The starting design is a 75-residue minibinder that sits against a molybdopterin-guanine dinucleotide biosynthesis protein B (MobB) domain-containing protein from Bacillaceae, using two helices and two strands.

Target: MAMVRPFVFQVVGYQNSGKTTLSERLIRLLTKEGLKVAAIKHHGHGGKPAVPEGKDSTRHMDAGAIASLVEGDGSLIMHAEQESWELHQQVSLLAELDPDIILIEGHKRAGYPKFVLVRNQGDEELPNQLEQVMAVLYWEAAPQNLHDVPVFPIKSHSMLDELFQIILKKMHR

Starting binder: HEPTMTERVKSLIRLLLEFLEELYGPDDPAFQAVRAEFLAFVDAPDFPNFNKADAFPIEFSDDGSLIVEAGRRPQ

Predicted starting complex, target first:
Amino acid sequence: MAMVRPFVFQVVGYQNSGKTTLSERLIRLLTKEGLKVAAIKHHGHGGKPAVPEGKDSTRHMDAGAIASLVEGDGSLIMHAEQESWELHQQVSLLAELDPDIILIEGHKRAGYPKFVLVRNQGDEELPNQLEQVMAVLYWEAAPQNLHDVPVFPIKSHSMLDELFQIILKKMHR
Amino acid sequence: HEPTMTERVKSLIRLLLEFLEELYGPDDPAFQAVRAEFLAFVDAPDFPNFNKADAFPIEFSDDGSLIVEAGRRPQ
């Protein structure tokens, strides 16, 4: 019985569905259980990610460098701009660090196993449009017309433990 | 022996250079400048030590930024 490493899975949903909060809770739980977790965040809303204000990497890129490495105060900052990063490149980069898990926030059309967040009735068809849905989490009412997919209320006390068991089962396949 | 976390970070940097080479071509002057700088950094005797357990969790943003905390905590 061999563990597949890394296990790559997604947390997806529309804007303001709780993806970031759920991802953070899962990272904390998985880390507490001794697993090494790397995360990929999709920055699709026009803002830049939080790049440290050291400015050296930003100044290199502003001067026309295609990539920058800056080290300081116990951190290494790498910045490389492309017109778009392919998800498999991001997964490959993080896989070099030998994580147990790569958690992808967003990229809902990608083909990795995923948890799907449903805010309200307007989202109820989203799980049926996606592949490899491991479970659906809902804020208001359970989506109707789901086939063979576990469904949990996001506010359930057991929800996070149920997701953890699903993750473990997938890792040991 | 299994690679250390420090060796793995070096491998990540080399893989990033492979992706940049594919995009820009091996003879592109901007790529060549970055390649020389990154390899000099990777080969430097004062390359940061990432062997502490606190290197995780790590986050990559898909606009190309990655922050890797060195394995020693600043105290």

The binder's first strand forms backbone hydrogen bonds with target V37, A39 and K41, and its second with target G74, L76, M78 and A80. Its helices cover a largely hydrophobic surface that includes target I66, L69, L93 and L97. All structures and changes in binding described here are computed, and none was checked by experiment. Each step makes its swaps in the running best binder, initially this design, and is compared with it.

Step 1 makes the swap F60G, and predicted affinity falls. In the first strand, the ring of binder F60 lies among target W85, Q90, L93 and L94. Glycine gives up these contacts and the backbone bond to target A39, keeping the one to K41. The likely cost is a hydrophobic pocket left empty, and the starting design remains the running best.

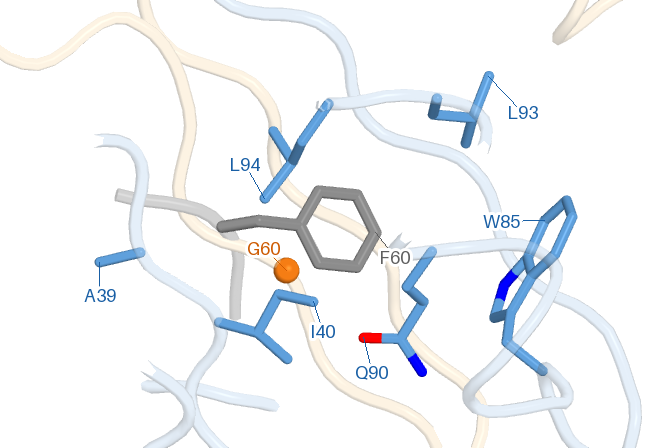
F60G is shown with the old residue in gray, the new one in orange, and target A39, I40, W85, Q90, L93 and L94 in blue. Here and below, any dashes link polar atoms that lie close in one sampled model; the text goes by what most predictions agree on, which may be fewer bonds.

Step 2 combines P57L+F60G, and predicted affinity is far higher. Binder position 57 trades contact with target I27 for A39, G60 bonds to the backbone of target K41 and H43, and the pose shifts. Both strands now pair two residues further along the target, so binder I58 reaches target Q90, L93 and L94, where F60 used to sit.

Since F60G alone is unfavorable, P57L makes the difference in this background, though it is not tested by itself. Removing proline, which restricts the backbone and lacks an amide hydrogen, plausibly lets the strand realign and refill the pocket. Both swaps are carried forward.

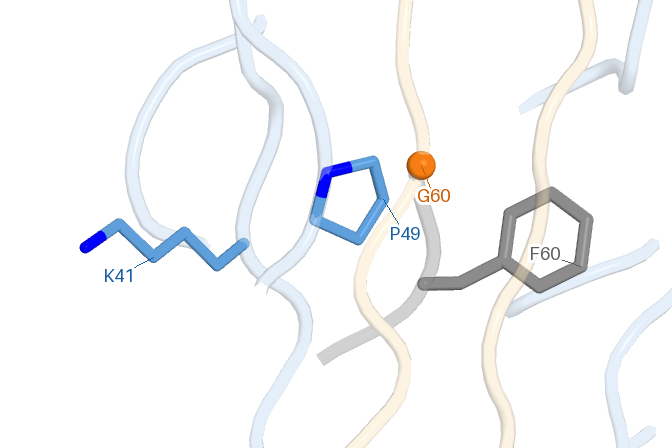
F60G is shown near target K41 and P49, with the old binder laid onto the new pose.

Step 3 introduces E69T, leaving predicted affinity about the same. Binder E69, in the second strand, only grazes target A50, L76 and I77, and threonine stays in similarly faint contact with L76 and I77. Neither side chain seems to contribute much, and the swap is not kept.

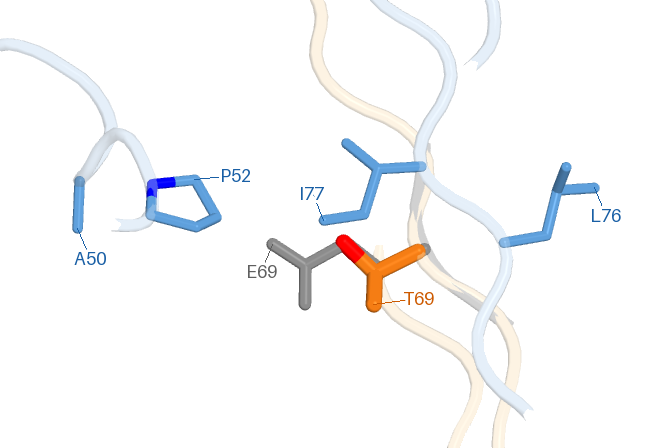
E69T is shown beside target A50, P52, L76 and I77.

Step 4 tests S11N+Y24H, which is computed to be roughly neutral. In the first helix, the contact between binder position 11 and target E96 loosens. Histidine at 24 still rests on target I66 but loses the tyrosine's hydrogen bond to the backbone of target E81. These interactions appear dispensable, and the running best is unchanged.

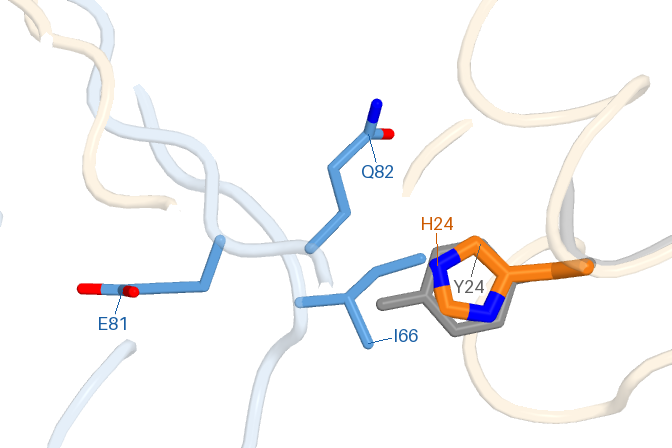
Y24H is shown with target I66, E81 and Q82.

Step 5, L20F, gives a design that is less likely to bind, by the model. Binder L20 lies against target W85, and phenylalanine keeps that contact while also reaching target I66, A67 and A80. Binder D63 gains a salt bridge to target K48 as well. The added contacts do not explain the result, although the rigid ring may crowd the site. Leucine stays.

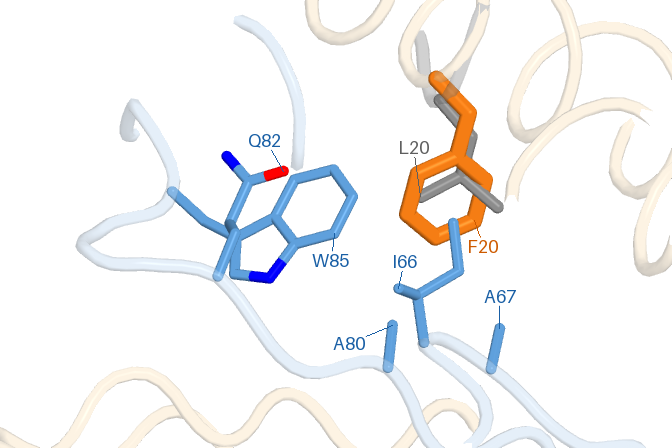
L20F is shown among target I66, A67, A80, Q82 and W85.

With F19L+V68D in step 6, predicted affinity decreases sharply. Leucine at binder position 19 still meets target W85, Q89 and L93, and aspartate at 68 retains both the backbone pairing and the side-chain contact with target M78. Because the partners persist, chemistry is the likelier cause: a carboxylate is costly to shield from water beside methionine, and leucine offers less surface than phenylalanine. The two effects cannot be separated, and neither swap is kept.

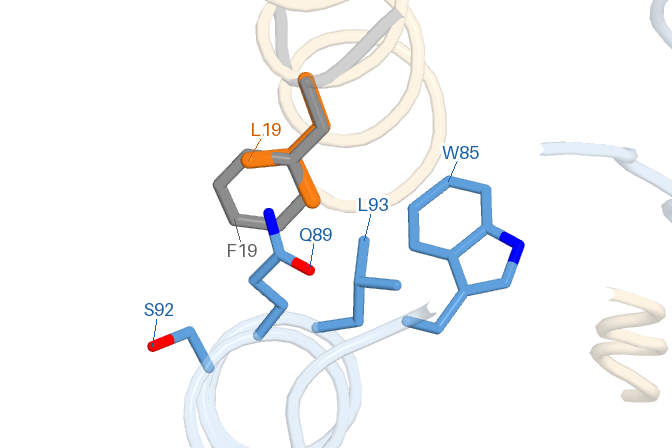
F19L is shown against target W85, Q89, S92 and L93.

Step 7 pairs F50H+G60Y and is computed to be strongly unfavorable. Binder F50, in a loop, covers target S75 and L76, whereas the more polar histidine only brushes L76. Tyrosine at 60 preserves the backbone pairing, adds contacts with target H42, W85 and Q90, and hydrogen bonds to the W85 backbone. Lost hydrophobic cover may be responsible, or strain from fitting a ring next to the pocket that binder I58 now fills. The pair is dropped.

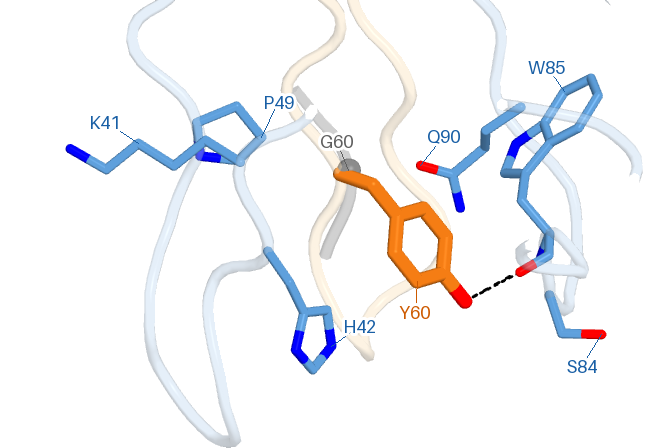
G60Y is shown with target K41, H42, P49, S84, W85 and Q90.

Step 8 applies R8N+R73V, and predicted affinity is lower. Binder R8 forms a salt bridge from the first helix to target D98. The shorter, neutral asparagine loses it, instead touching target E96 and L97 and hydrogen bonding to the L97 backbone. Binder R73 only skims target T31, and valine there has no lasting contact. The lost charge pair is the more plausible cause, though it is not isolated, and both arginines stay.

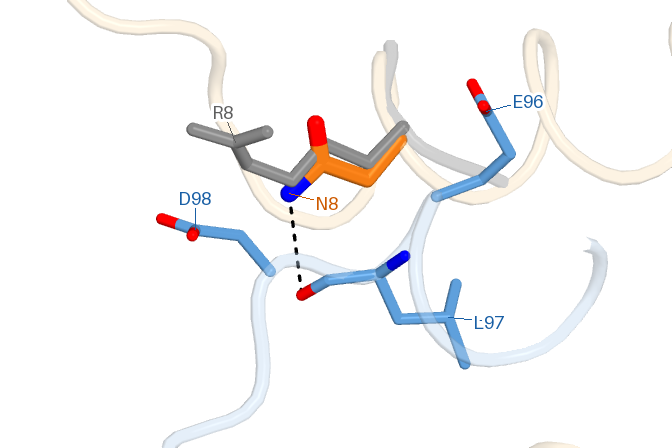
R8N is shown near target E96, L97 and D98.

In step 9 the swap is F38R, and predicted affinity falls steeply. From the second helix, binder F38 lies across target A67, S68 and L69. Arginine still reaches S68 and L69 but no longer A67. A flat, nonpolar ring probably suits this uncharged stretch of strand much better than a flexible side chain whose charge needs water or a partner. Phenylalanine is retained.

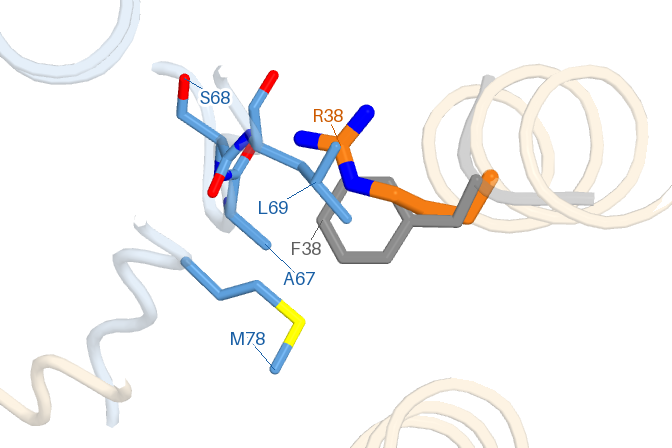
F38R is shown beside target A67, S68, L69 and M78.

Step 10 makes E59D+V68M, and predicted affinity decreases. Aspartate at binder position 59 keeps the hydrogen bond to target H43 and the contact with P49, but loses the bond to the A50 backbone. Methionine at 68 stays on target M78 and extends to L93, while binder I13 loses target L76 and binder L16 loses M78 and L93. The longer side chain may displace the first helix, and the shorter acid may also contribute. Neither is adopted.

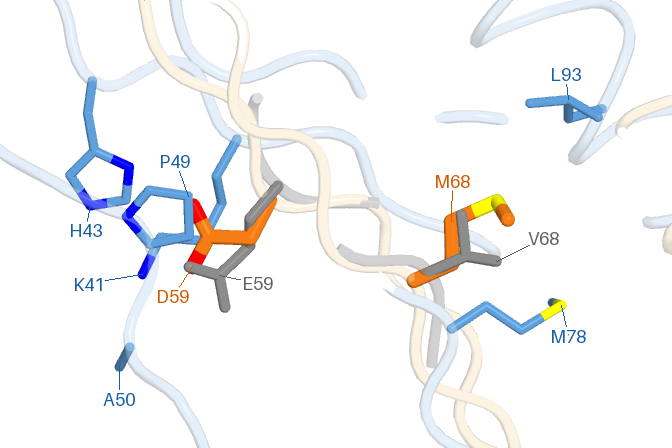
E59D+V68M is shown with target K41, H43, P49, A50, M78 and L93.

After F19N+I58H in step 11, the design is far less likely to bind, by the model. Asparagine at binder position 19 hardly reaches target W85, Q89 and L93, which the phenylalanine covers. Histidine at 58 leaves the pocket of target Q90, L93 and L94 for H43 and P49, and its backbone bonds to A39 and K41 disappear. Making both hydrophobic anchors polar seems to undo the central packing and disturb the strand pairing, with each swap's share unknown. The running best stands.

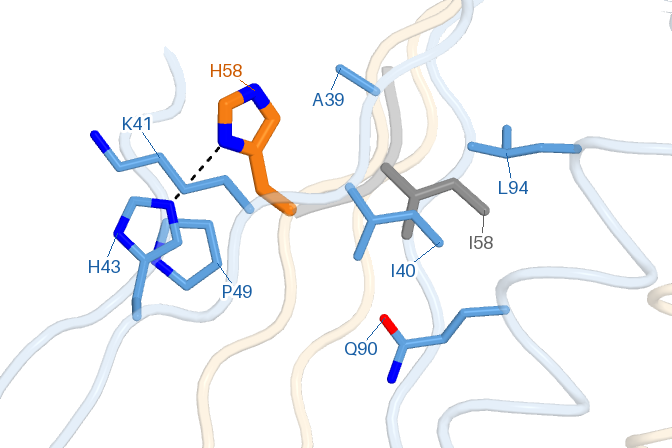
I58H is shown among target A39, I40, K41, H43, P49, Q90 and L94.

Step 12 introduces A70E, and predicted affinity is much lower. Binder position 70 keeps its backbone pairing with target L76, but glutamate adds no contact of its own. Binder I13 loses target L76 and binder L16 loses target L93, although binder L12 gains target M78. A charge beside this nonpolar patch probably unsettles the packing, and the swap is discarded.

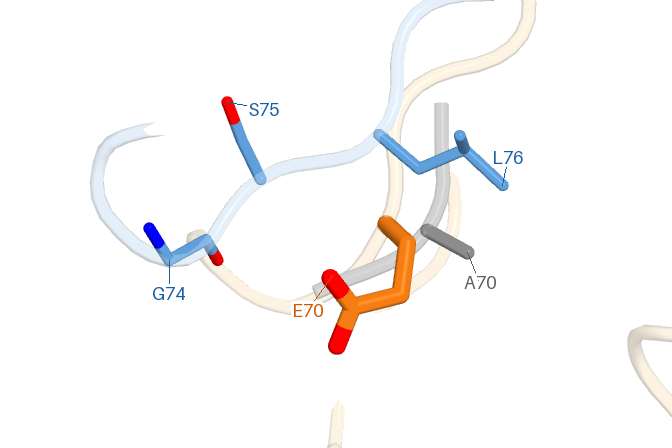
A70E is shown next to target G74, S75 and L76.

Step 13 introduces A70I, and predicted affinity rises. Isoleucine keeps the backbone pairing with target L76 and, unlike alanine, also nestles against that leucine. Elsewhere, binder F56 gains contact with target K36 and binder D63 a salt bridge to target K48, while binder S65 loses its hydrogen bond to target E81. A branched, nonpolar side chain suits both a strand and a leucine neighbor, which may explain the contrast with glutamate. A70I joins the running best.

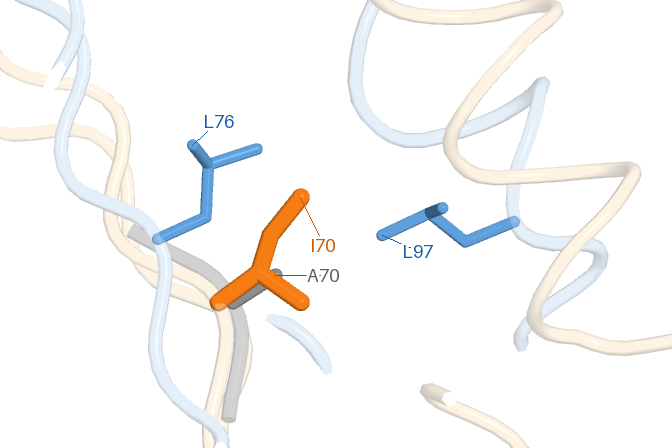
A70I is shown with target L76 and L97.

Step 14 tests S11A+G71S, with little change in predicted affinity. Serine and alanine at binder position 11 both make only glancing contact with target E96. Serine at 71 settles against target S75, which glycine merely skims, while the salt bridge from binder D63 to target K48 is lost. These changes may be minor or may offset each other, and the pair is not carried forward.

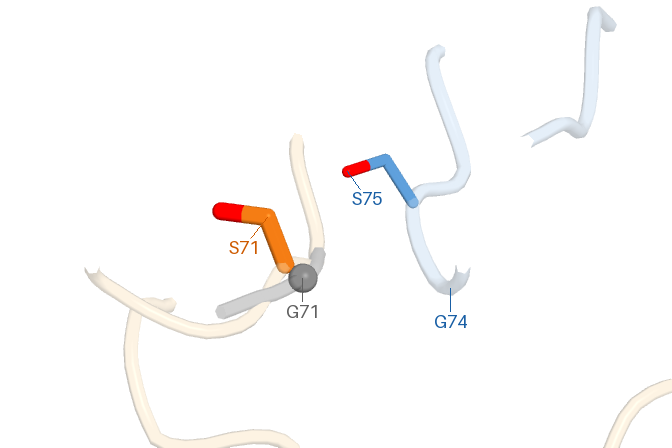
G71S is shown beside target G74 and S75.

Step 15 applies E69T in the presence of A70I, and predicted affinity holds about level. Glutamate and threonine both remain at the fringe of target L76 and I77. As in step 3, the position appears indifferent to this exchange, and the running best stays as it is.

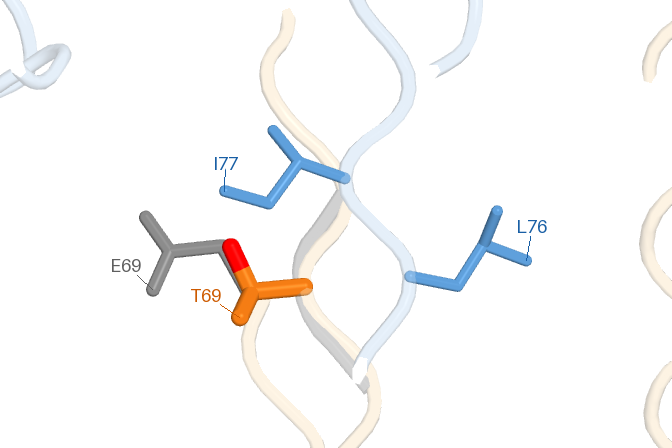
E69T is shown near target L76 and I77.

The best design overall comes from step 13 and carries P57L+F60G+A70I. Its predicted affinity is far higher than that of the start, and its interface is modelled with confidence.

Final binder: HEPTMTERVKSLIRLLLEFLEELYGPDDPAFQAVRAEFLAFVDAPDFPNFNKADAFLIEGSDDGSLIVEIGRRPQ

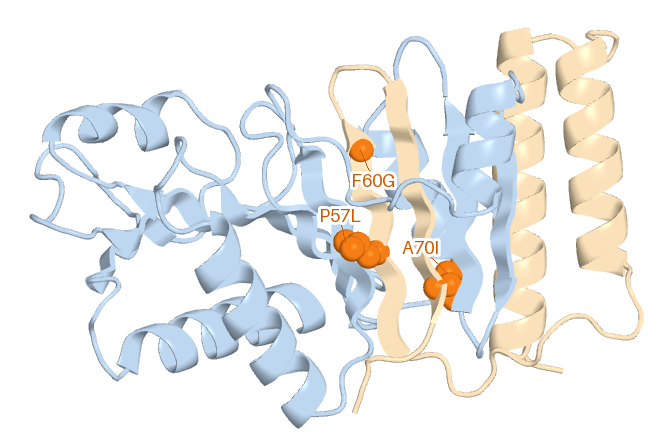
The whole final complex is shown with the target in pale blue, the binder in pale orange, and the side chains that differ from the start as orange spheres.

For this target, the predictions favor a binder that pairs one strand with target A39, K41 and H43 and another with target L76, M78 and A80, then covers the adjoining surface with nonpolar side chains. In the binder's first strand, they favor leucine at 57 together with glycine at 60, an arrangement that seats I58 against target Q90, L93 and L94. In its second strand, they favor branched hydrophobic residues, valine at 68 and isoleucine at 70. Binder F38 is best left aromatic and L20 aliphatic. Paired swaps also suggest, less directly, keeping the rings of binder F19 and F50 and the positive charge of R8 opposite target D98. Binder positions 11, 24, 69 and 71 tolerate the swaps tried.

The predictions disfavor arginine at binder position 38, glutamate at 70, and combinations that put polar or charged residues at 19, 50, 58 or 68. Variants with extra bulk at 20, 60 or 68 also have lower predicted affinity in the shifted pose despite new contacts, so a larger side chain appears to help only where it fits the existing packing.